Nanobody substitutions against a Eubacteriales glycosyltransferase

The binder covers a helical surface on a glycosyltransferase from Eubacteriales. One stretch of this surface presents tyrosines, a serine, a leucine and basic side chains. The other is rich in glutamate, interspersed with alanine, valine, arginine and threonine. All structures and binding effects described here are predictions, obtained by evaluating modelled interfaces, and none is a measurement.

Target sequence: MRSLDMKYSVLMPVYRKENPSYFYRAALSMMKQSVPPDEFVLVCDGPLTEELDAVIRELEETWFEQVKVVRLPENRGI

Starting nanobody (VHH): DVQLVESGGGLVQPGGSLRLSCAASGRITSRTSFGWFRQAPGKEREFVVAIRDLVTLEDAVSLEGRFTISRDNAKNTVYLQINSLRPEDTAVYYCASGNLPALDEAYYPDALDYWGQGTLVTVSS

The two are predicted to dock like this:
Amino acid sequence: MRSLDMKYSVLMPVYRKENPSYFYRAALSMMKQSVPPDEFVLVCDGPLTEELDAVIRELEETWFEQVKVVRLPENRGI
Amino acid sequence: DVQLVESGGGLVQPGGSLRLSCAASGRITSRTSFGWFRQAPGKEREFVVAIRDLVTLEDAVSLEGRFTISRDNAKNTVYLQINSLRPEDTAVYYCASGNLPALDEAYYPDALDYWGQGTLVTVSS
Repeated sequence: MRSLDMKYSVLMPVYRKENPSYFYRAALSMMKQSVPPDEFVLVCDGPLTEELDAVIRELEETWFEQVKVVRLPENRGI
Repeated sequence: DVQLVESGGGLVQPGGSLRLSCAASGRITSRTSFGWFRQAPGKEREFVVAIRDLVTLEDAVSLEGRFTISRDNAKNTVYLQINSLRPEDTAVYYCASGNLPALDEAYYPDALDYWGQGTLVTVSS
């Protein structure tokens, strides 16, 4: 039987060619569901565009307890 | 307080393009969100696009990417670029602003504190 107190983490890769508006809406959908993740980990595969970094700042400010950012060196391929 | 003045509305033909401007003055910060809404005759006011900093929020499903928001911080002006205009885009377009906890709250008109008087866009049929 599933508990109403279920905790889980979501891991989302982000890379330079990601569409910023699409990424923002996908993240909003994740965080606004009825049982949102306890931890939302954004894995940045290399340096991002200024627009993508702005989206990450927006998410960190909105959900600072849940959003974690991991920055990887370029070209790892997640 | 914030004051917003829209301009750039007018009569255009189908398939045309138009750029609306929203000149903002007053207490504006990097956290100020701006949105564009429209209201067609007999319909409720509907969300078009919003911006805060470099982050934009748009209604991709119903507007098919034809509406683009941008901001010139040096001029405290927000723009709405409308492409591929259709008769159903005929409406009064409103600029609005607020200091929202999150940008996605700009989707709701009641969350925004300041509104312009609107500018009419008419697309001929």

Residues are numbered sequentially along each chain, with no antibody numbering scheme. Substitutions are always in the binder. Each variant is made from and compared with the parent, meaning the best design up to that point, which at first is the starting nanobody.

Variant 1. V55A shortens a CDR2 valine that sits against the target's Y24, A54 and V55. By the model, the variant is far less likely to bind, and it has no reliable docked position. The valine probably fills a small hydrophobic patch that alanine's single methyl group cannot cover. The parent is kept.

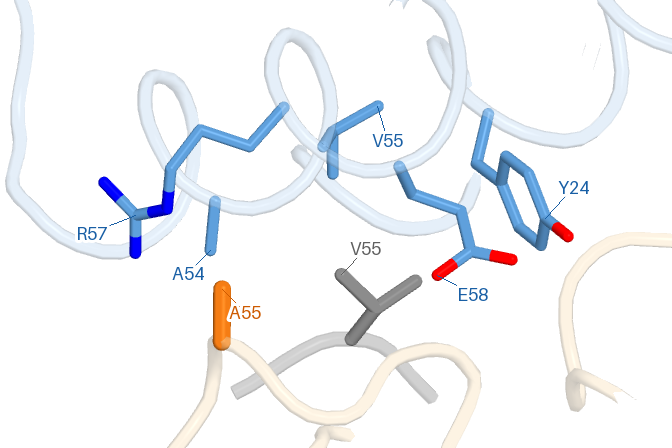
V55A laid onto the parent's pose near target Y24, A54, V55, R57 and E58, with the old side chain in gray, the new one in orange and target residues in blue. Here and below, any dashes link polar atoms that lie close in one sampled model; the discussion ignores those that don't recur across predictions.

Variant 2. L54W puts a large indole in place of the neighboring CDR2 leucine, which rests on target E50 and A54. The change is predicted to be very harmful and is dropped. No convincing complex emerges, so there are no new contacts to inspect, but a rigid ring system may be too bulky to lie where the leucine does.

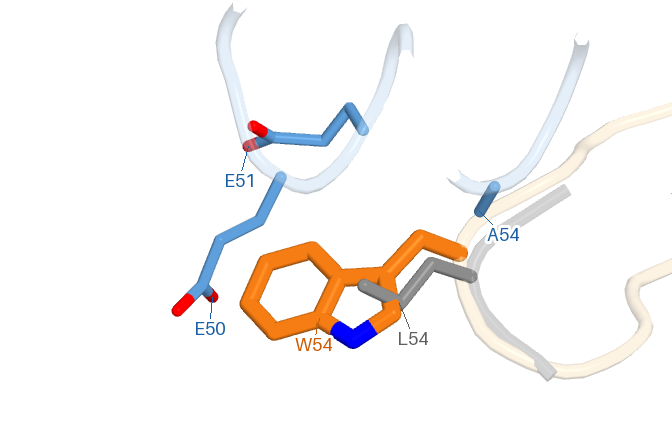
L54W beside target E50, E51 and A54.

Variant 3. R31E+L54I+D104P alters all three CDRs. R31 in CDR1 forms salt bridges with target E58 and E61, and L54 lies on target E50 and A54. D104 in CDR3 makes a backbone hydrogen bond to target Y24, touches L28 and pairs with K32. This is a much poorer predicted binder, with no settled pose, and the parent stands. Glutamate at 31 would face like charges, isoleucine branches closer to the backbone than leucine, and proline has neither a charge nor a backbone NH. Any of these could be responsible.

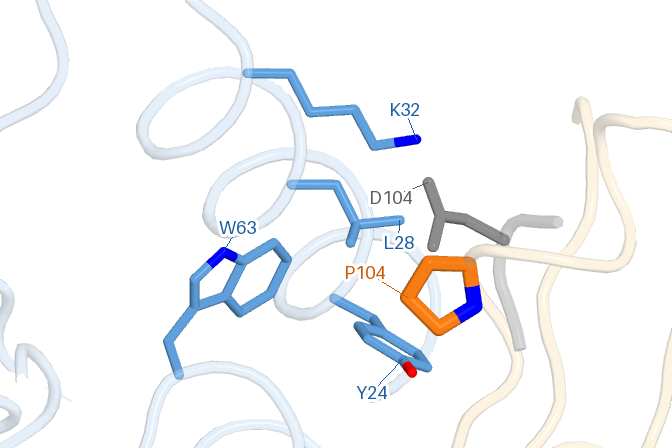
D104P with target Y24, L28, K32 and W63.

Variant 4. D53E+L57W+P101S lengthens the CDR2 aspartate that pairs with target R57, enlarges the CDR2 leucine lying on target Y24, and replaces a CDR3 proline that has no steady target contact. The combination is computed to be strongly unfavorable and is set aside. The model cannot place this binder with confidence. Crowding by tryptophan, a displaced carboxylate and a looser CDR3 are all plausible causes that this variant cannot separate.

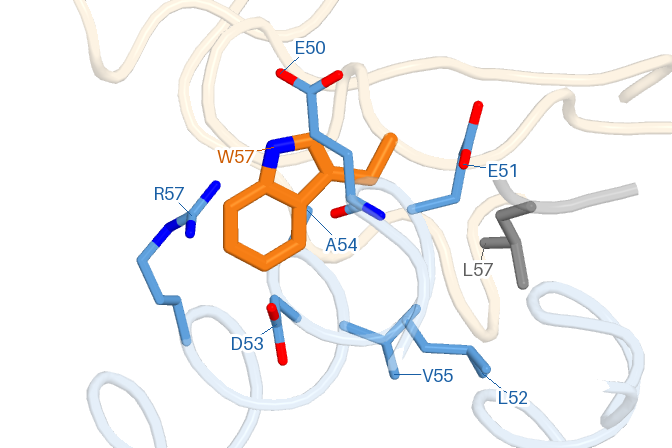
L57W overlaid on the parent's pose, with the target stretch from E50 to V55 and target R57.

Variant 5. L57R changes only the CDR2 leucine that contacts target Y24. The variant is predicted to bind far more weakly, and its position on the target is uncertain. Arginine can stack on aromatic rings, but here a compact nonpolar side chain seems to suit the tyrosine better than a long, charged one. L57 stays.

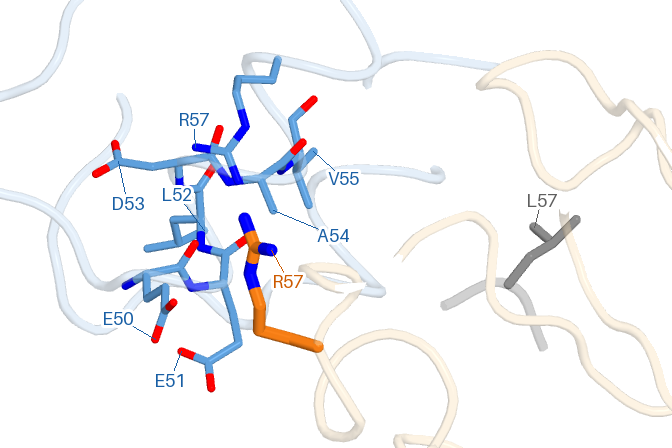
L57R overlaid on the parent's pose, with target residues including E50, A54, V55 and R57.

Variant 6. D53K reverses the charge of the CDR2 residue that forms a salt bridge with target R57. The model finds this variant much less likely to bind and gives it no dependable pose. Lysine would bring a positive charge toward the arginine, so repulsion is a reasonable explanation, although a change in loop shape could also contribute. The aspartate is retained.

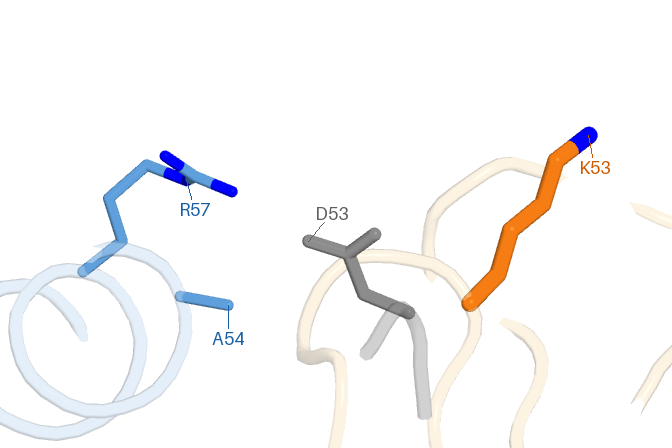
D53K superimposed on the parent's pose near target A54 and R57.

Variant 7. R52N replaces the CDR2 arginine that pairs with target E58 with a short, neutral amide. It is predicted to be severely harmful, leaving no well-defined complex. Asparagine probably lacks both the reach and the charge needed to engage that glutamate. The parent is unchanged.

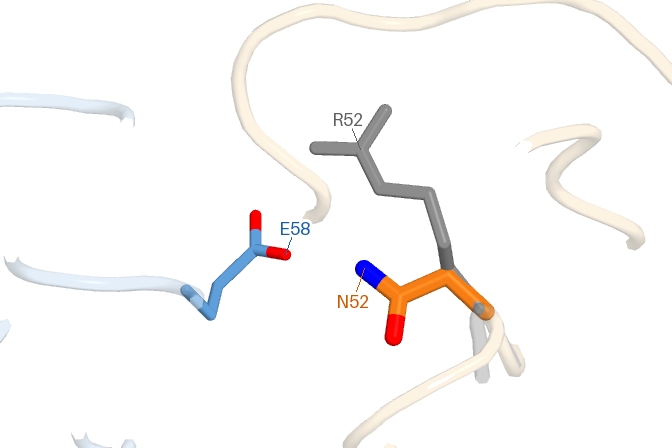
R52N superimposed on the parent's pose beside target E58.

Variant 8. L103P affects a CDR3 leucine whose side chain lies on target Y24 and whose backbone hydrogen-bonds to target E58. The result is a far poorer predicted binder that the model cannot dock reliably, and it is discarded. Proline removes the backbone NH that could donate to the glutamate, restricts the loop and offers less surface to the tyrosine, so it probably disrupts both roles of this position.

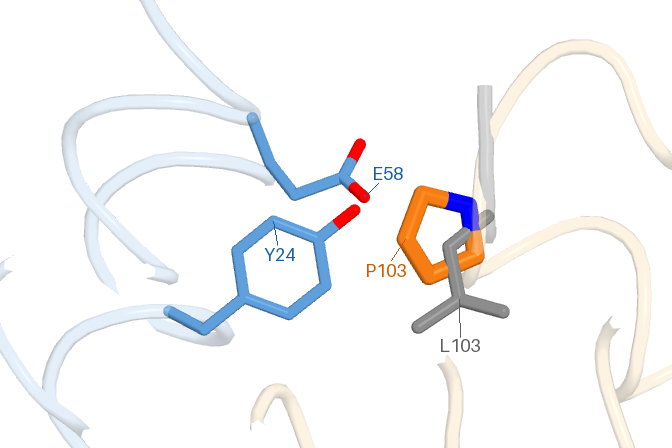
L103P with target Y24 and E58.

Variant 9. D53Y+T56S+D104R replaces the aspartates that pair with target R57 and K32, and trims the CDR2 threonine that hydrogen-bonds to target S21. Together they are computed to be highly unfavorable, with no trustworthy pose, and none is kept. Neither original salt bridge could survive, and arginine at 104 would face a lysine. Serine preserves the hydroxyl and looks the mildest change, but the individual effects are unknown.

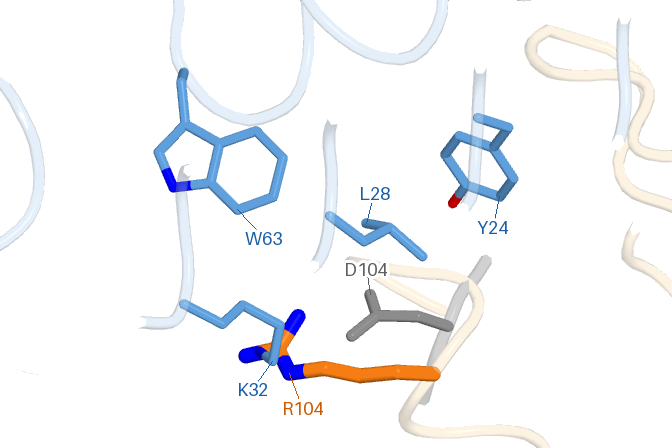
D104R laid onto the parent's pose near target Y24, L28, K32 and W63.

Variant 10. D104Q puts a neutral amide at the CDR3 position that contacts target Y24, L28 and K32. It is predicted to be harmless, about level with the parent, which is retained. Glutamine still touches L28 and makes a hydrogen bond to K32 in place of the salt bridge, while the backbone bond to Y24 is no longer seen. A neutral polar partner for the lysine appears to be enough.

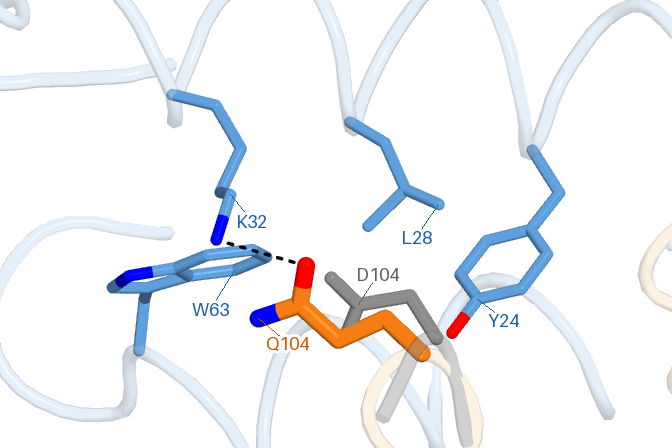
D104Q with target Y24, L28, K32 and W63.

Variant 11. Y107R replaces a CDR3 tyrosine that makes no consistent contact with the target. The variant is predicted to bind more tightly and becomes the parent. The only new feature at this position is that the arginine lies near target K32, a like charge, so the contacts do not explain the gain. An indirect effect on the conformation of CDR3 is one possibility.

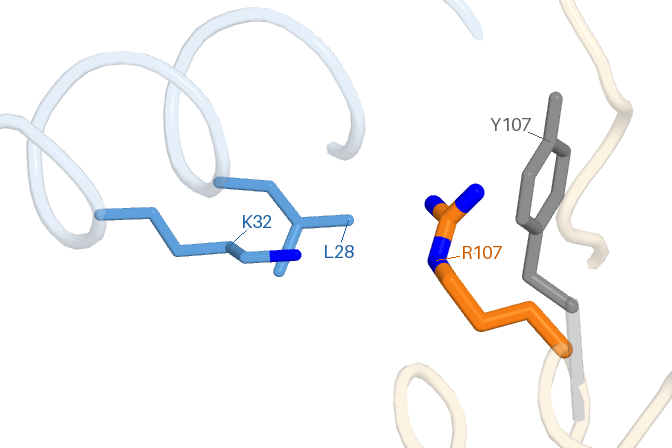
Y107R near target L28 and K32.

Variant 12. E58D, made on the Y107R parent, shortens the binder's own E58, a CDR2 residue that only grazes target S21 and R25. By the model, it is about as likely to bind as the parent, and it is not adopted. The aspartate forms a salt bridge with R25, and binder T56 regains the hydrogen bond to S21 seen in the starting design. These exposed polar contacts may do little more than repay the cost of displacing water.

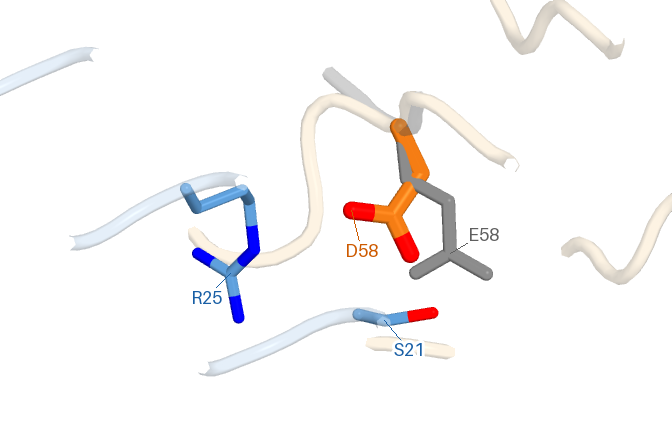
E58D in the binder, with target S21 and R25.

Variant 13. A102S adds a hydroxyl to the CDR3 alanine that rests on target T62. The substitution is computed to be neutral, and the parent stays. Serine touches T62 much as alanine does and adds no hydrogen bond to the target, which suggests that either small side chain fits.

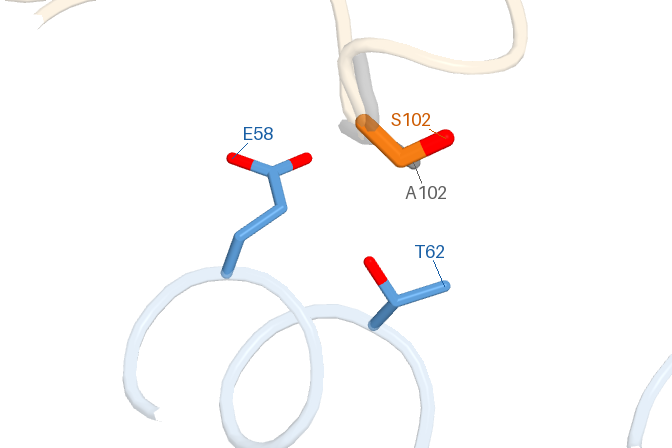
A102S with target E58 and T62.

Variant 14. R31D+L54V+L57E changes the CDR1 arginine paired with target E58 and E61, the CDR2 leucine that now touches target E50, E51 and A54, and the CDR2 leucine on target Y24. The variant is predicted to bind much more weakly, has no clear docked arrangement and is dropped. It brings more acid to a glutamate-rich surface while reducing hydrophobic contact. That fits the earlier results at these positions, though no single substitution can be blamed.

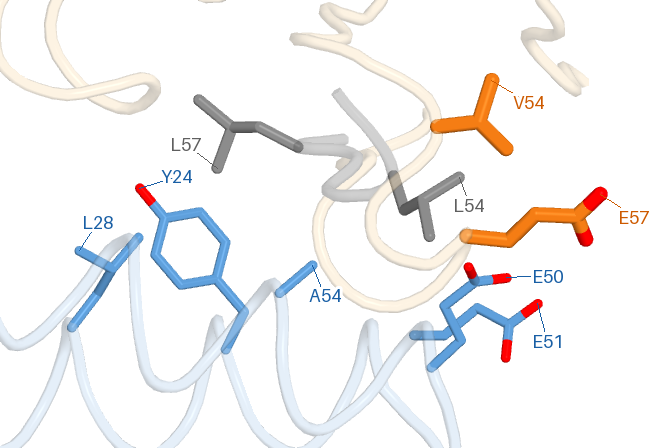
L54V and L57E overlaid on the parent's pose, with target Y24, L28, E50, E51 and A54.

Variant 15. D104E extends by one methylene the CDR3 aspartate that bonds to target Y24 through its backbone, touches L28 and pairs with K32. It is a poorer predicted binder, so D104 stays. Glutamate lies against L28 and K32 but makes neither the salt bridge nor the backbone bond. Length alone is an unlikely cause, since the similarly sized glutamine is tolerated in the starting design. The difference may be that glutamine hydrogen-bonds to K32, whereas glutamate leaves its charge unpaired.

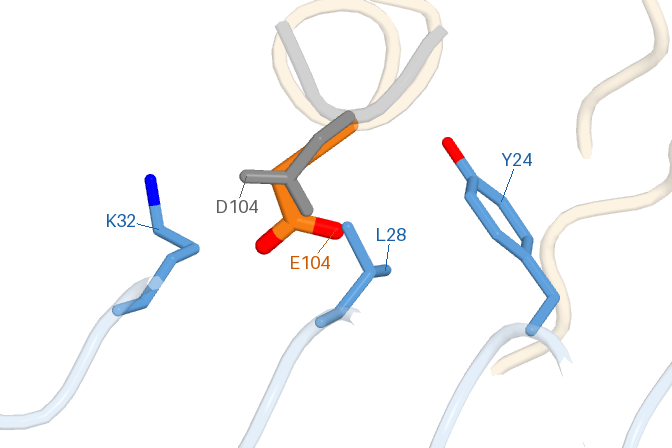
D104E with target Y24, L28 and K32.

Variant 16. E58L puts a hydrophobic side chain at the binder's CDR2 position that brushes target S21 and R25. It is predicted to be helpful, and Y107R+E58L becomes the parent. The leucine settles against target S21 and Y22, and covering part of that aromatic ring probably offers more than either acid does here. The salt bridge between binder D53 and target R57 disappears. That pair therefore seems dispensable, and the effect of D53K probably reflects more than its loss.

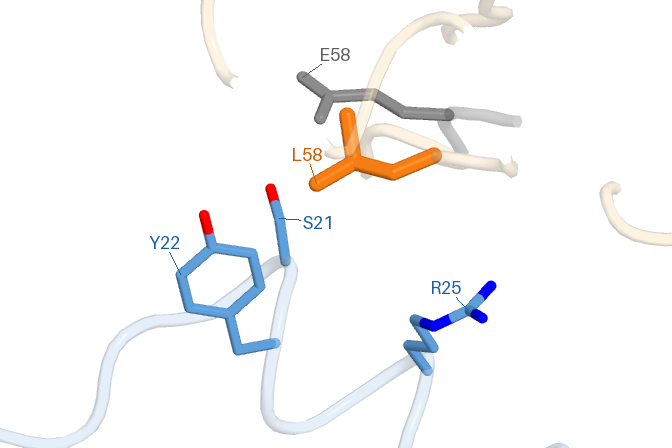
E58L in the binder, with target S21, Y22 and R25.

Variant 17. R52K+T56I+A102S changes the CDR2 arginine paired with target E58, the CDR2 threonine that now only skims target S21 and Y24, and the CDR3 alanine on target T62. The combination is computed to be favorable and is carried forward. K52 keeps the salt bridge and also lies against E58. I56 remains marginal to S21 and Y24, and S102 makes only light contact with Y24, E58 and T62. A102S alone is neutral on an earlier parent, but the gain here cannot be assigned to any one substitution. Unlike asparagine, lysine preserves a long, positive side chain at 52, which probably explains why it is accepted.

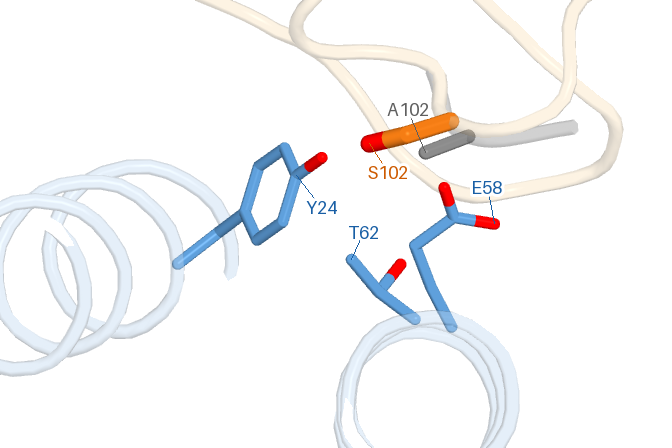
A102S with target Y24, E58 and T62.

The best design overall is R52K+T56I+E58L+A102S+Y107R. It is a far better predicted binder than the starting nanobody, and its interface is modelled with confidence.

Final sequence: DVQLVESGGGLVQPGGSLRLSCAASGRITSRTSFGWFRQAPGKEREFVVAIKDLVILLDAVSLEGRFTISRDNAKNTVYLQINSLRPEDTAVYYCASGNLPSLDEARYPDALDYWGQGTLVTVSS

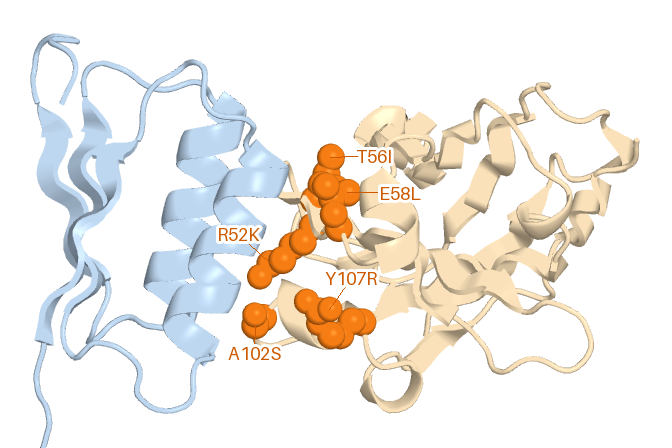
The whole final complex, with the target in pale blue, the binder in pale orange and the side chains that differ from the start as orange spheres.

The predictions favor a binder that covers the target's tyrosines with medium-sized aliphatic side chains. Binder V55, L57 and L103 gather on target Y24, with V55 also reaching target A54 and V55, while binder L54 lies along target E50, E51 and A54. Binder L58 extends the coverage to target S21 and Y22, and its backbone hydrogen-bonds to target R25. In the final model, framework residue L63 also rests on Y22 and R25, and binder D59 pairs with R25, though neither position is tested by substitution.

Around this core, the model favors a long, positive side chain at binder 52 for target E58, and a residue at 103 whose backbone can bond to the same glutamate. Binder R31 pairs with target E61 in the final design, and the variants that make it acidic fare badly, though always alongside other changes. Position 104 appears to need a side chain that bonds to target K32, with aspartate or glutamine preferred to glutamate. Alanine and serine both suit 102, and arginine is favored over tyrosine at 107 for reasons the contacts do not reveal.

The predictions argue against shrinking binder V55 to alanine, putting tryptophan at 54, arginine at 57 or proline at 103, replacing the basic residue at 52 with asparagine, and placing lysine at 53 near target R57. They also suggest caution about salt bridges at the rim: gaining one with target R25 brings no computed advantage, and the one with target R57 is lost in a better predicted binder.